# Mutating a minibinder against a Phytophthora WY domain protein

The target was the RxLR effector PexRD54 WY domain-containing protein from Phytophthora parasitica, possibly a single domain of it: MIDTFRTNFDDAFLAKMFVNAKEIPAMEQLATKLQADQLQRWLANRDTPDDIFRALKLNAAVDDVLANPLLNTWATYLEDFNAKFPRSKVSMIDTFREFFGDKALVKMLVAAKEVASTKKIAMDLETSLINKWILTKKTPTIVSKSLGTDEGSAKLLKSYTTLYMKTYGG

The starting design was an 82-residue minibinder: MLTKIDKKLLKKVEKLARKKWKEFIKENKGKKGYTKEEGKEQLFEILGDALDKHKPDPDKYPNPDEIAKAILKIFQKMAKEL

Predicted starting complex, target first:
Amino acid sequence: MIDTFRTNFDDAFLAKMFVNAKEIPAMEQLATKLQADQLQRWLANRDTPDDIFRALKLNAAVDDVLANPLLNTWATYLEDFNAKFPRSKVSMIDTFREFFGDKALVKMLVAAKEVASTKKIAMDLETSLINKWILTKKTPTIVSKSLGTDEGSAKLLKSYTTLYMKTYGG
Amino acid sequence: MLTKIDKKLLKKVEKLARKKWKEFIKENKGKKGYTKEEGKEQLFEILGDALDKHKPDPDKYPNPDEIAKAILKIFQKMAKEL
């Protein structure tokens, strides 16, 4: 069905076309079908969530990732992949940490919480990151190296230090 | 933003696609087994084939997102013939 476009254009081009097409009433049903077909093809090929993150160019800039219209496409694929391959499960926060690193990621999340359209996802990702730090016993000293000196980072460090001491007594 | 080269490409794509689209409509519209959704699928394939035949020069293809949006506008216009 989309074979001619796929032969000549990469996955990011196609994914963006389908997201845009879903906003056109005449194409909404077709675009939804084509998007599902793209996801199923990735799954059949066993493309990892990391492979698709790169293919959709979501790794291009940390400051753009939460507003990227293809993030939801990737997140849907992440769910499908994790359901089919539970022994290879990957979380969104693990992927973001791998591609951007904790320092750049925290800086972006602090800023994204001030933007209405990204506030909810930024808060959820921040909570996920904090949980990863707690579970891996990252001391407040180690975590502070991943933070800036701005007010938002200082509030995060204070909250984490309280949580760390409550959890481990350290 | 579409460049002058991109606009020229899109005119060629639309011209070729309209020729094939008229043939499809003539042969299929109103016949048993024809649906508007199948027509939309065929229109999308016709546009893809037309774009493939006029492959843009990678060094002069400045923004695939803008080309994609323009193709979807052409689709929307042509789909009214269903």
């Amino acid at each position: 069905m989309i074979d001619t476009f796929r032969t000549n254009f990469d996955d990011a081009f196609l994914a963006k076309m389908f997201v845009n097409a879903k906003e056109i009433p005449a194409m909404e049903q077709l675009a939804t079908k084509l998007q599902a077909d793209q996801l199923q093809r990735w799954l059949a090929n066993r493309d990892t969530p990391d492979d698709i993150f790169r293919a959709l160019k979501l790794n291009a800039a940390v400051d753009d990732v939460l507003a990227n219209p293809l993030l939801n496409t990737w997140a849907t694929y992440l769910e499908d992949f994790n359901a089919k391959f539970p022994r290879s499960k990957v979380s969104m926060i693990d992927t973001f940490r791998e591609f951007f690193g904790d320092k750049a990621l925290v800086k972006m999340l602090v800023a994204a919480k001030e933007v209405a359209s990204t506030k909810k996802i930024a808060m959820d990702l921040e909570t996920s990151l904090i949980n990863k730090w707690i579970l891996t016993k990252k001391t407040p000293t180690i975590v502070s190296k991943s933070l800036g000196t701005d007010e938002g980072s200082a509030k995060l460090l204070k909250s984490y230090t309280t949580l760390y001491m409550k959890t481990y007594g350290g | 933003m579409l460049t002058k080269i991109d606009k020229k490409l899109l005119k060629k794509v639309e011209k070729l696609a309209r020729k094939k689209w008229k043939e499809f409509i003539k042969e299929n519209k109103g016949k048993k087994g024809y649906t508007k959704e199948e027509g939309k699928e065929q229109l999308f394939e016709i546009l893809g084939d037309a774009l493939d035949k006029h492959k843009p020069d990678p060094d002069k293809y400045p923004n695939p997102d803008e080309i994609a949006k323009a193709i979807l506008k052409i689709f929307q216009k042509m789909a009214k013939e269903l």

The site lay near the target's N-terminus, where Phe9, Phe13, Met17, Phe18, Met27, Leu30 and Leu34 formed a hydrophobic surface bordered by polar residues such as Thr4, Asn8, Lys16 and Lys33. The binder faced it with its second and third helices. All structures and binding outcomes here were computed, so experiments might show something different.

## Trial 1: Gln76Leu

The predicted interaction of the Gln76Leu variant lost much of its strength against the running best, the starting design. Binder Gln76, on helix 3, had rested against target Ile24, and the variant could not be placed reliably. Leucine would seem a natural partner for isoleucine, so that contact does not explain the loss.

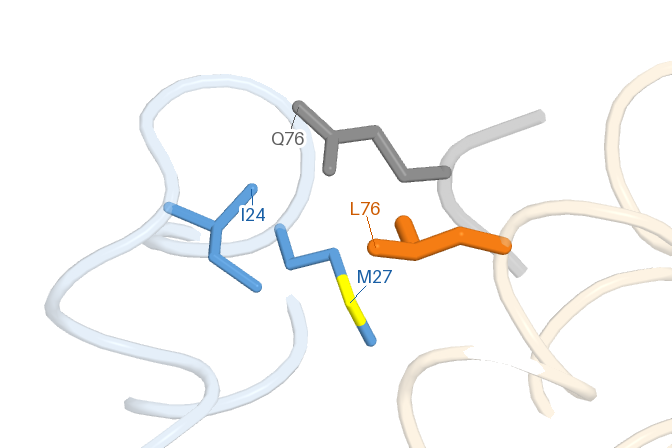
Gln76Leu near target Ile24 and Met27, with the old side chain in gray, the new one in orange and target residues in blue. The close-ups each come from a single predicted structure, whose polar contacts are dashed; the text follows the consensus of the predictions, so the two can differ.

## Trial 2: Phe44His

With Phe44His, the binder was predicted to bind far more weakly than the running best. Binder Phe44 had reached from helix 2 into target Ile2, Phe5, Met17, Phe18, Met27 and Leu34. No convincing complex emerged with histidine, whose smaller, polar ring is probably a poor match for such greasy surroundings.

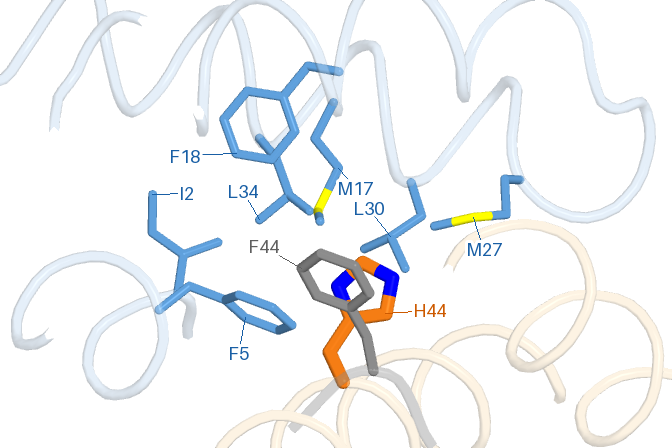
Phe44His, laid onto the earlier pose, among target Ile2, Phe5, Met17, Phe18, Met27, Leu30 and Leu34.

## Trial 3: Leu51Tyr

Leu51Tyr lowered the predicted affinity. Binder Leu51, on helix 2, had leaned on target Phe9, and with tyrosine the binding geometry became uncertain. The larger ring and its hydroxyl may have fitted poorly in a space suited to leucine.

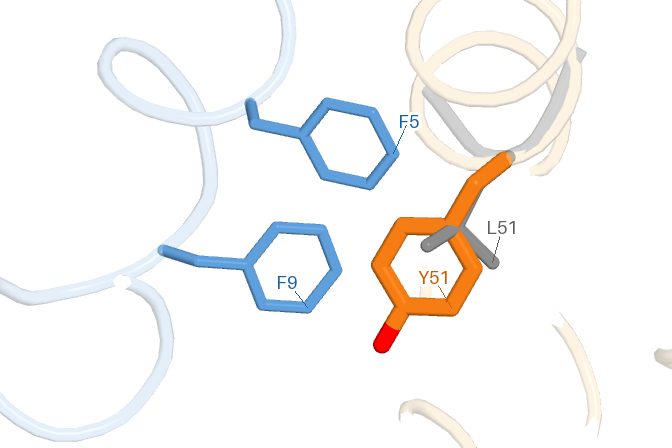
Leu51Tyr, laid onto the earlier pose, beside target Phe5 and Phe9.

## Trial 4: Phe44Trp and Leu51Tyr

Phe44Trp and Leu51Tyr were made together, and the outcome was a decline in modelled binding. Both enlarged helix 2 side chains, one facing the target cluster around Phe18 and the other target Phe9, and no dependable arrangement resulted. Leu51Tyr alone had caused a comparable decline, so tryptophan offered no evident rescue, though its own effect remained unclear.

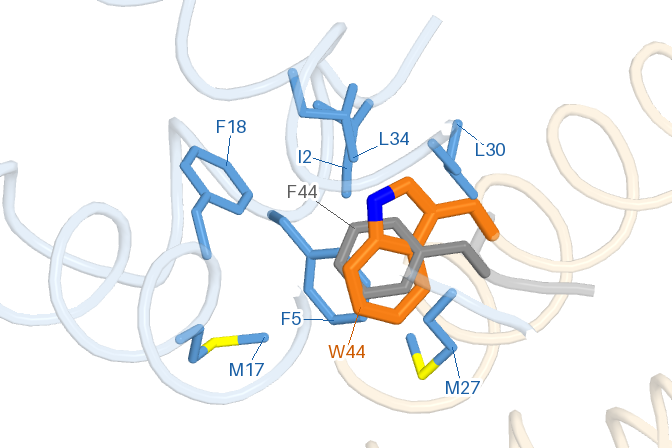
Phe44Trp among target Ile2, Phe5, Met17, Phe18, Met27, Leu30 and Leu34.

## Trial 5: Glu45Ala and Pro64Lys

The variant carrying Glu45Ala and Pro64Lys made a weaker computed interaction than the running best. Binder Glu45 had touched target Met1 and hydrogen-bonded to the backbone of target Ile2, while binder Pro64 had sat against target Phe13. Alanine cannot make that side-chain bond, and lysine replaces a compact ring with a flexible, charged chain. Either could have contributed, and the variant's placement was unresolved.

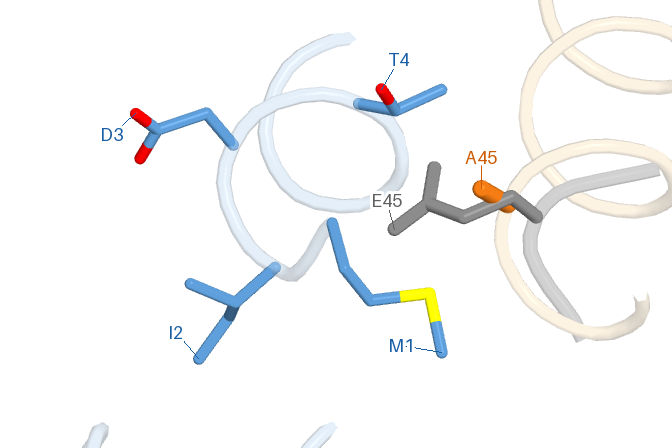
Glu45Ala beside target Met1, Ile2, Asp3 and Thr4.

## Trial 6: Phe44Pro and Ala68Met

Evaluated with Phe44Pro and Ala68Met, the binder was expected to bind much more weakly. Proline removed the aromatic ring from the target's hydrophobic cluster and may have distorted helix 2. Methionine added length where binder Ala68 had met target Phe13 and Met17. There was no trustworthy complex to inspect, and the two effects could not be separated.

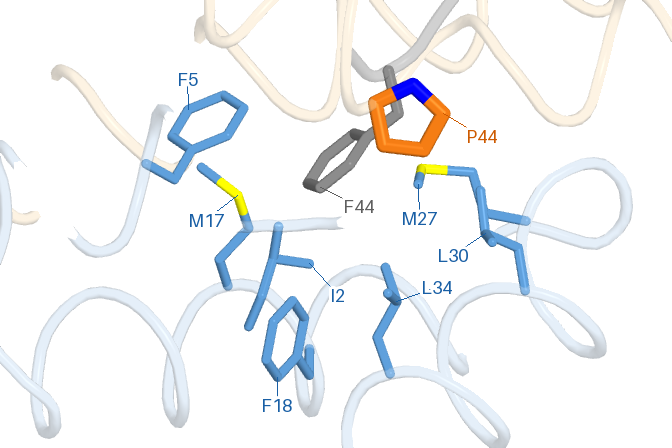
Phe44Pro, laid onto the earlier pose, with target residues including Met17, Phe18, Met27 and Leu34.

## Trial 7: Leu51Ile and Lys55Ala

Together, Leu51Ile and Lys55Ala reduced the predicted affinity. Isoleucine moved the side-chain branch closer to the backbone opposite target Phe9, while binder Lys55, in a loop, had held no persistent target contact. The variant's docking was uncertain. A preference for leucine's shape would fit both this and the tyrosine results, but losing the lysine may also have mattered.

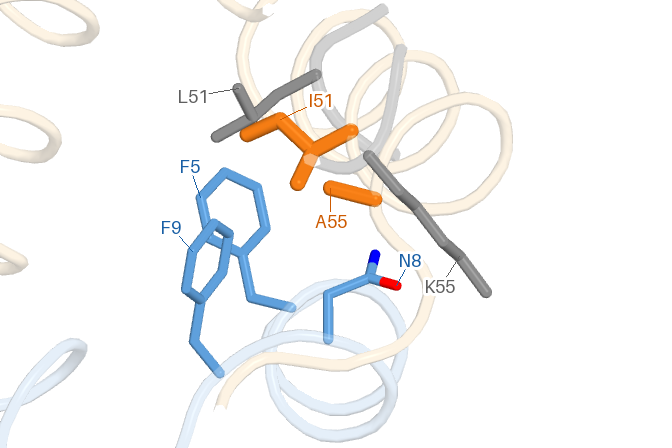
Leu51Ile and Lys55Ala near target Phe5, Asn8 and Phe9.

## Trial 8: Gln42Glu and Gly48Met

Gln42Glu and Gly48Met were introduced into helix 2, and the outcome was a large improvement in predicted binding. Binder Gly48 had only grazed target Thr4 and Phe5, whereas methionine settled against Thr4, Phe9 and Met17. Binder Gln42 had lacked a regular partner, and glutamate merely brushed target Met1.

Nearby, binder Phe44 traded target Ile2 and Phe5 for Thr4, binder Leu51 gained target Phe13, and binder Asp52 shifted its packing from target Asn8 to Thr7. Filling the space above glycine with a flexible hydrophobic chain is a plausible explanation, although neither mutation was tested alone. Both were carried forward in the new running best.

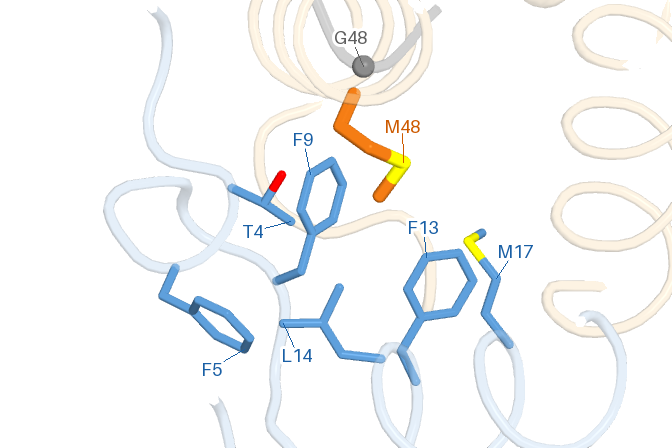
Gly48Met among target Thr4, Phe5, Phe9, Phe13, Leu14 and Met17.

## Trial 9: Glu41Lys

The modelled interaction of the Glu41Lys variant was far weaker than that of the new running best. Binder Glu41, on helix 2, had lain against target Leu30 and formed a salt bridge with Lys33. Reversing the charge presumably turned attraction into repulsion, though no well-defined complex was available to confirm it.

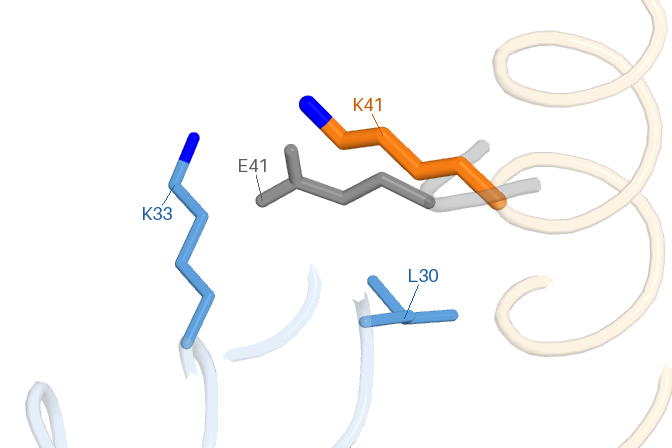
Glu41Lys opposite target Leu30 and Lys33.

## Trial 10: Pro56Glu

With Pro56Glu, the binder was computed to bind more weakly than the running best. Neither residue at this loop position consistently reached the target. Binder Phe44, Glu45 and Met48 gained packing against target Phe5, while contacts from helix 2 to target Ile2, Thr4 and Thr7 were lost. Proline may have steadied the loop, but the contacts give no clear cause.

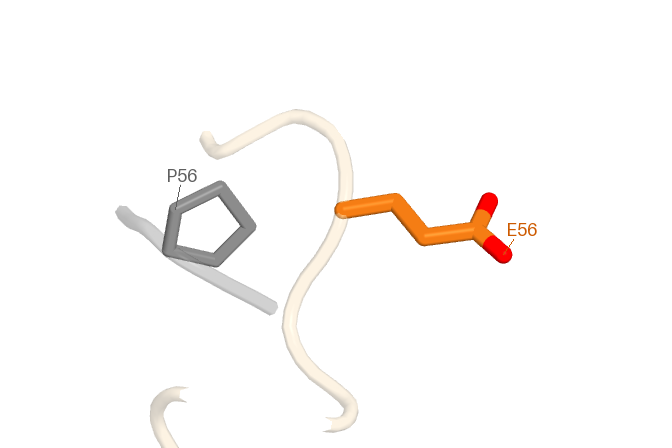
Pro56Glu, with the old binder laid onto the new pose and no target residue close enough to draw.

## Trial 11: Asp59Phe and Phe75Leu

Asp59Phe with Phe75Leu sharply lowered the expected affinity. Binder Asp59, in a loop, had sat near the like charge of target Asp10, and binder Phe75, on helix 3, had covered target Met27 and Leu30. The variant found no reliable binding mode. Any relief of repulsion may have been outweighed by losing the ring at 75 or placing a hydrophobic group in the loop.

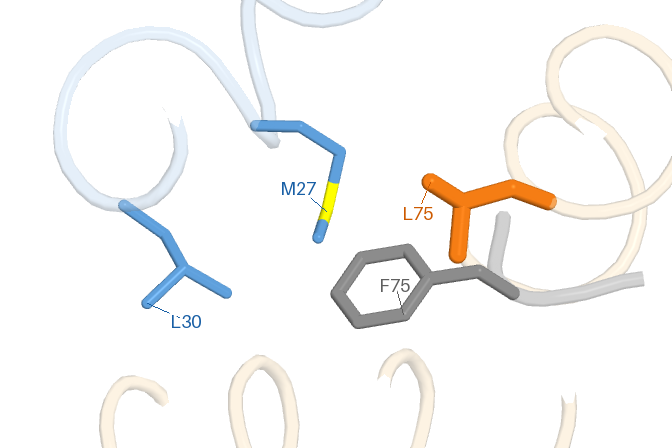
Phe75Leu beside target Met27 and Leu30.

## Trial 12: Glu41Asp

The mutation Glu41Asp brought a steep decline in predicted binding. Aspartate kept the charge, but lost the salt bridge to target Lys33 and scarcely reached Leu30. Among other shifts, binder Glu37 lost contact with target Gln29. Taken with Glu41Lys, this suggests that the position needed both negative charge and glutamate's reach.

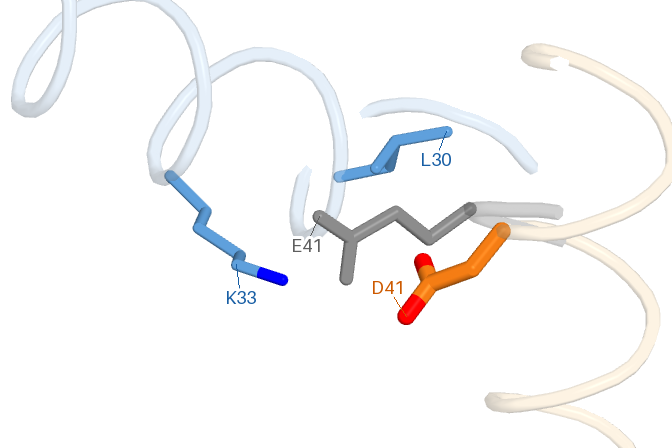
Glu41Asp opposite target Leu30 and Lys33.

## Trial 13: Pro56His and Leu72Tyr

The variant combining Pro56His and Leu72Tyr lost a great deal of predicted binding strength against the running best. Binder Leu72, on helix 3, had nestled among target Met17, Asn20, Ala21, Ile24 and Met27, where tyrosine may have been too bulky. However, the variant's orientation was uncertain, and replacing binder Pro56 had already proved costly, so either mutation could have contributed.

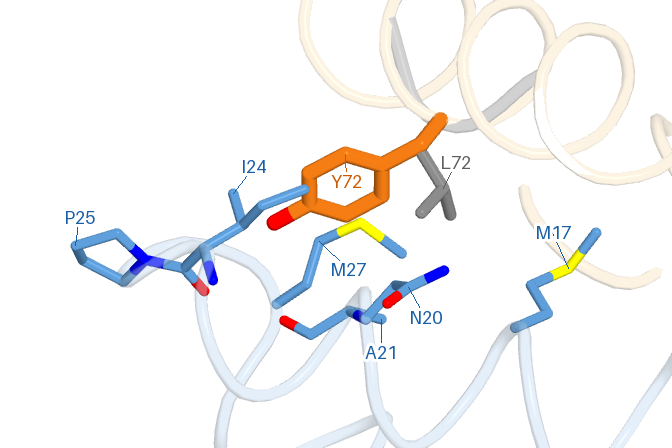
Leu72Tyr, laid onto the earlier pose, among target Met17, Asn20, Ala21, Ile24, Pro25 and Met27.

## Trial 14: Asp49Arg

The Asp49Arg binder was predicted to bind far more weakly than the running best. Binder Asp49, on helix 2, had touched target Ile2, whereas arginine found no lasting partner. Binder Glu45 also lost target Ile2, and other packing shifted from target Thr4 and Thr7 toward Phe5. The long, positive side chain may have unsettled the fit at the target's N-terminus, though these shifts hardly explain so large a loss.

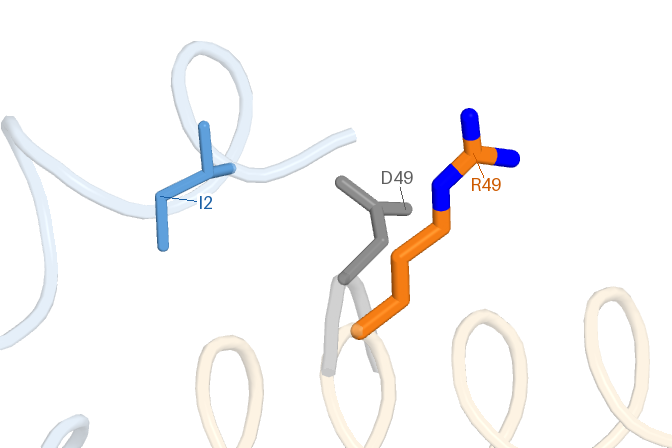
Asp49Arg near target Ile2.

## Trial 15: Ala68Ile

Ala68Ile raised the predicted affinity over the running best. On helix 3, isoleucine kept alanine's contacts with target Phe13 and Met17 and added Lys16 and Asn20, probably filling spare room along the target helix. Binder Asp65 stopped packing against target Lys16 but kept their salt bridge, while binder Glu45 gained contact with target Asp3 and hydrogen bonds to Thr4. The earlier methionine at 68 had come with Phe44Pro, so it had not ruled out a larger residue. Ala68Ile was kept.

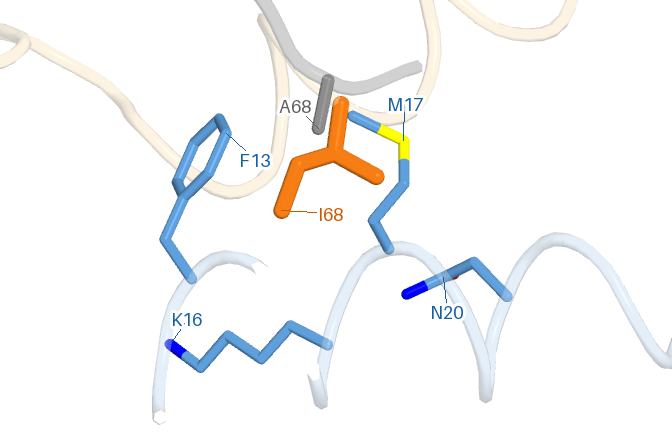
Ala68Ile against target Phe13, Lys16, Met17 and Asn20.

## The resulting design

The overall best carried Gln42Glu, Gly48Met and Ala68Ile. It had a confidently modelled interface and was predicted to bind far better than the starting design.

Its sequence was: MLTKIDKKLLKKVEKLARKKWKEFIKENKGKKGYTKEEGKEELFEILMDALDKHKPDPDKYPNPDEIIKAILKIFQKMAKEL

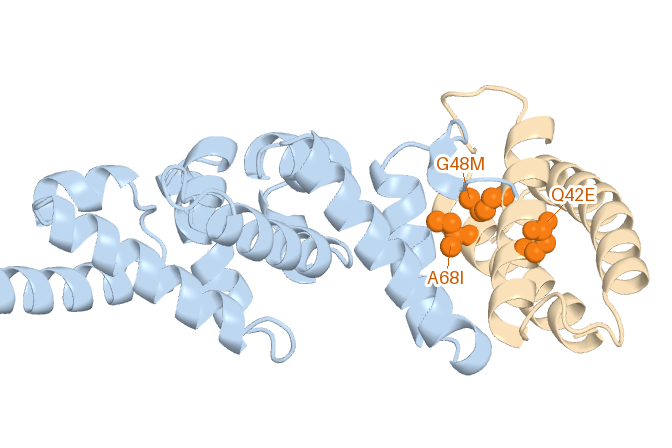
The final complex, with the target in pale blue, the binder in pale orange and the side chains from Gln42Glu, Gly48Met and Ala68Ile as orange spheres.

## What this target wants from a binder

The predictions favor a closely fitted hydrophobic face around target Met17. On the binder, that means phenylalanine at 44, leucines at 51 and 72, isoleucine rather than alanine at 68, and methionine at 48, whose gain was seen only alongside Glu42. Binder Phe75 and Gln76 extend this face to target Met27 and Ile24.

At the rim, they favor a binder glutamate at 41 long enough to reach target Lys33. The best design also retained Glu45, hydrogen-bonding to the target's N-terminal backbone, and Asp65, paired with target Lys16.

The single mutations argue against histidine at binder position 44, tyrosine at 51, a shorter or positive residue at 41, arginine at 49, glutamate in place of Pro56, and leucine at 76. Proline at 44, tyrosine at 72 and leucine at 75 also warrant caution, although each was tested only with another mutation.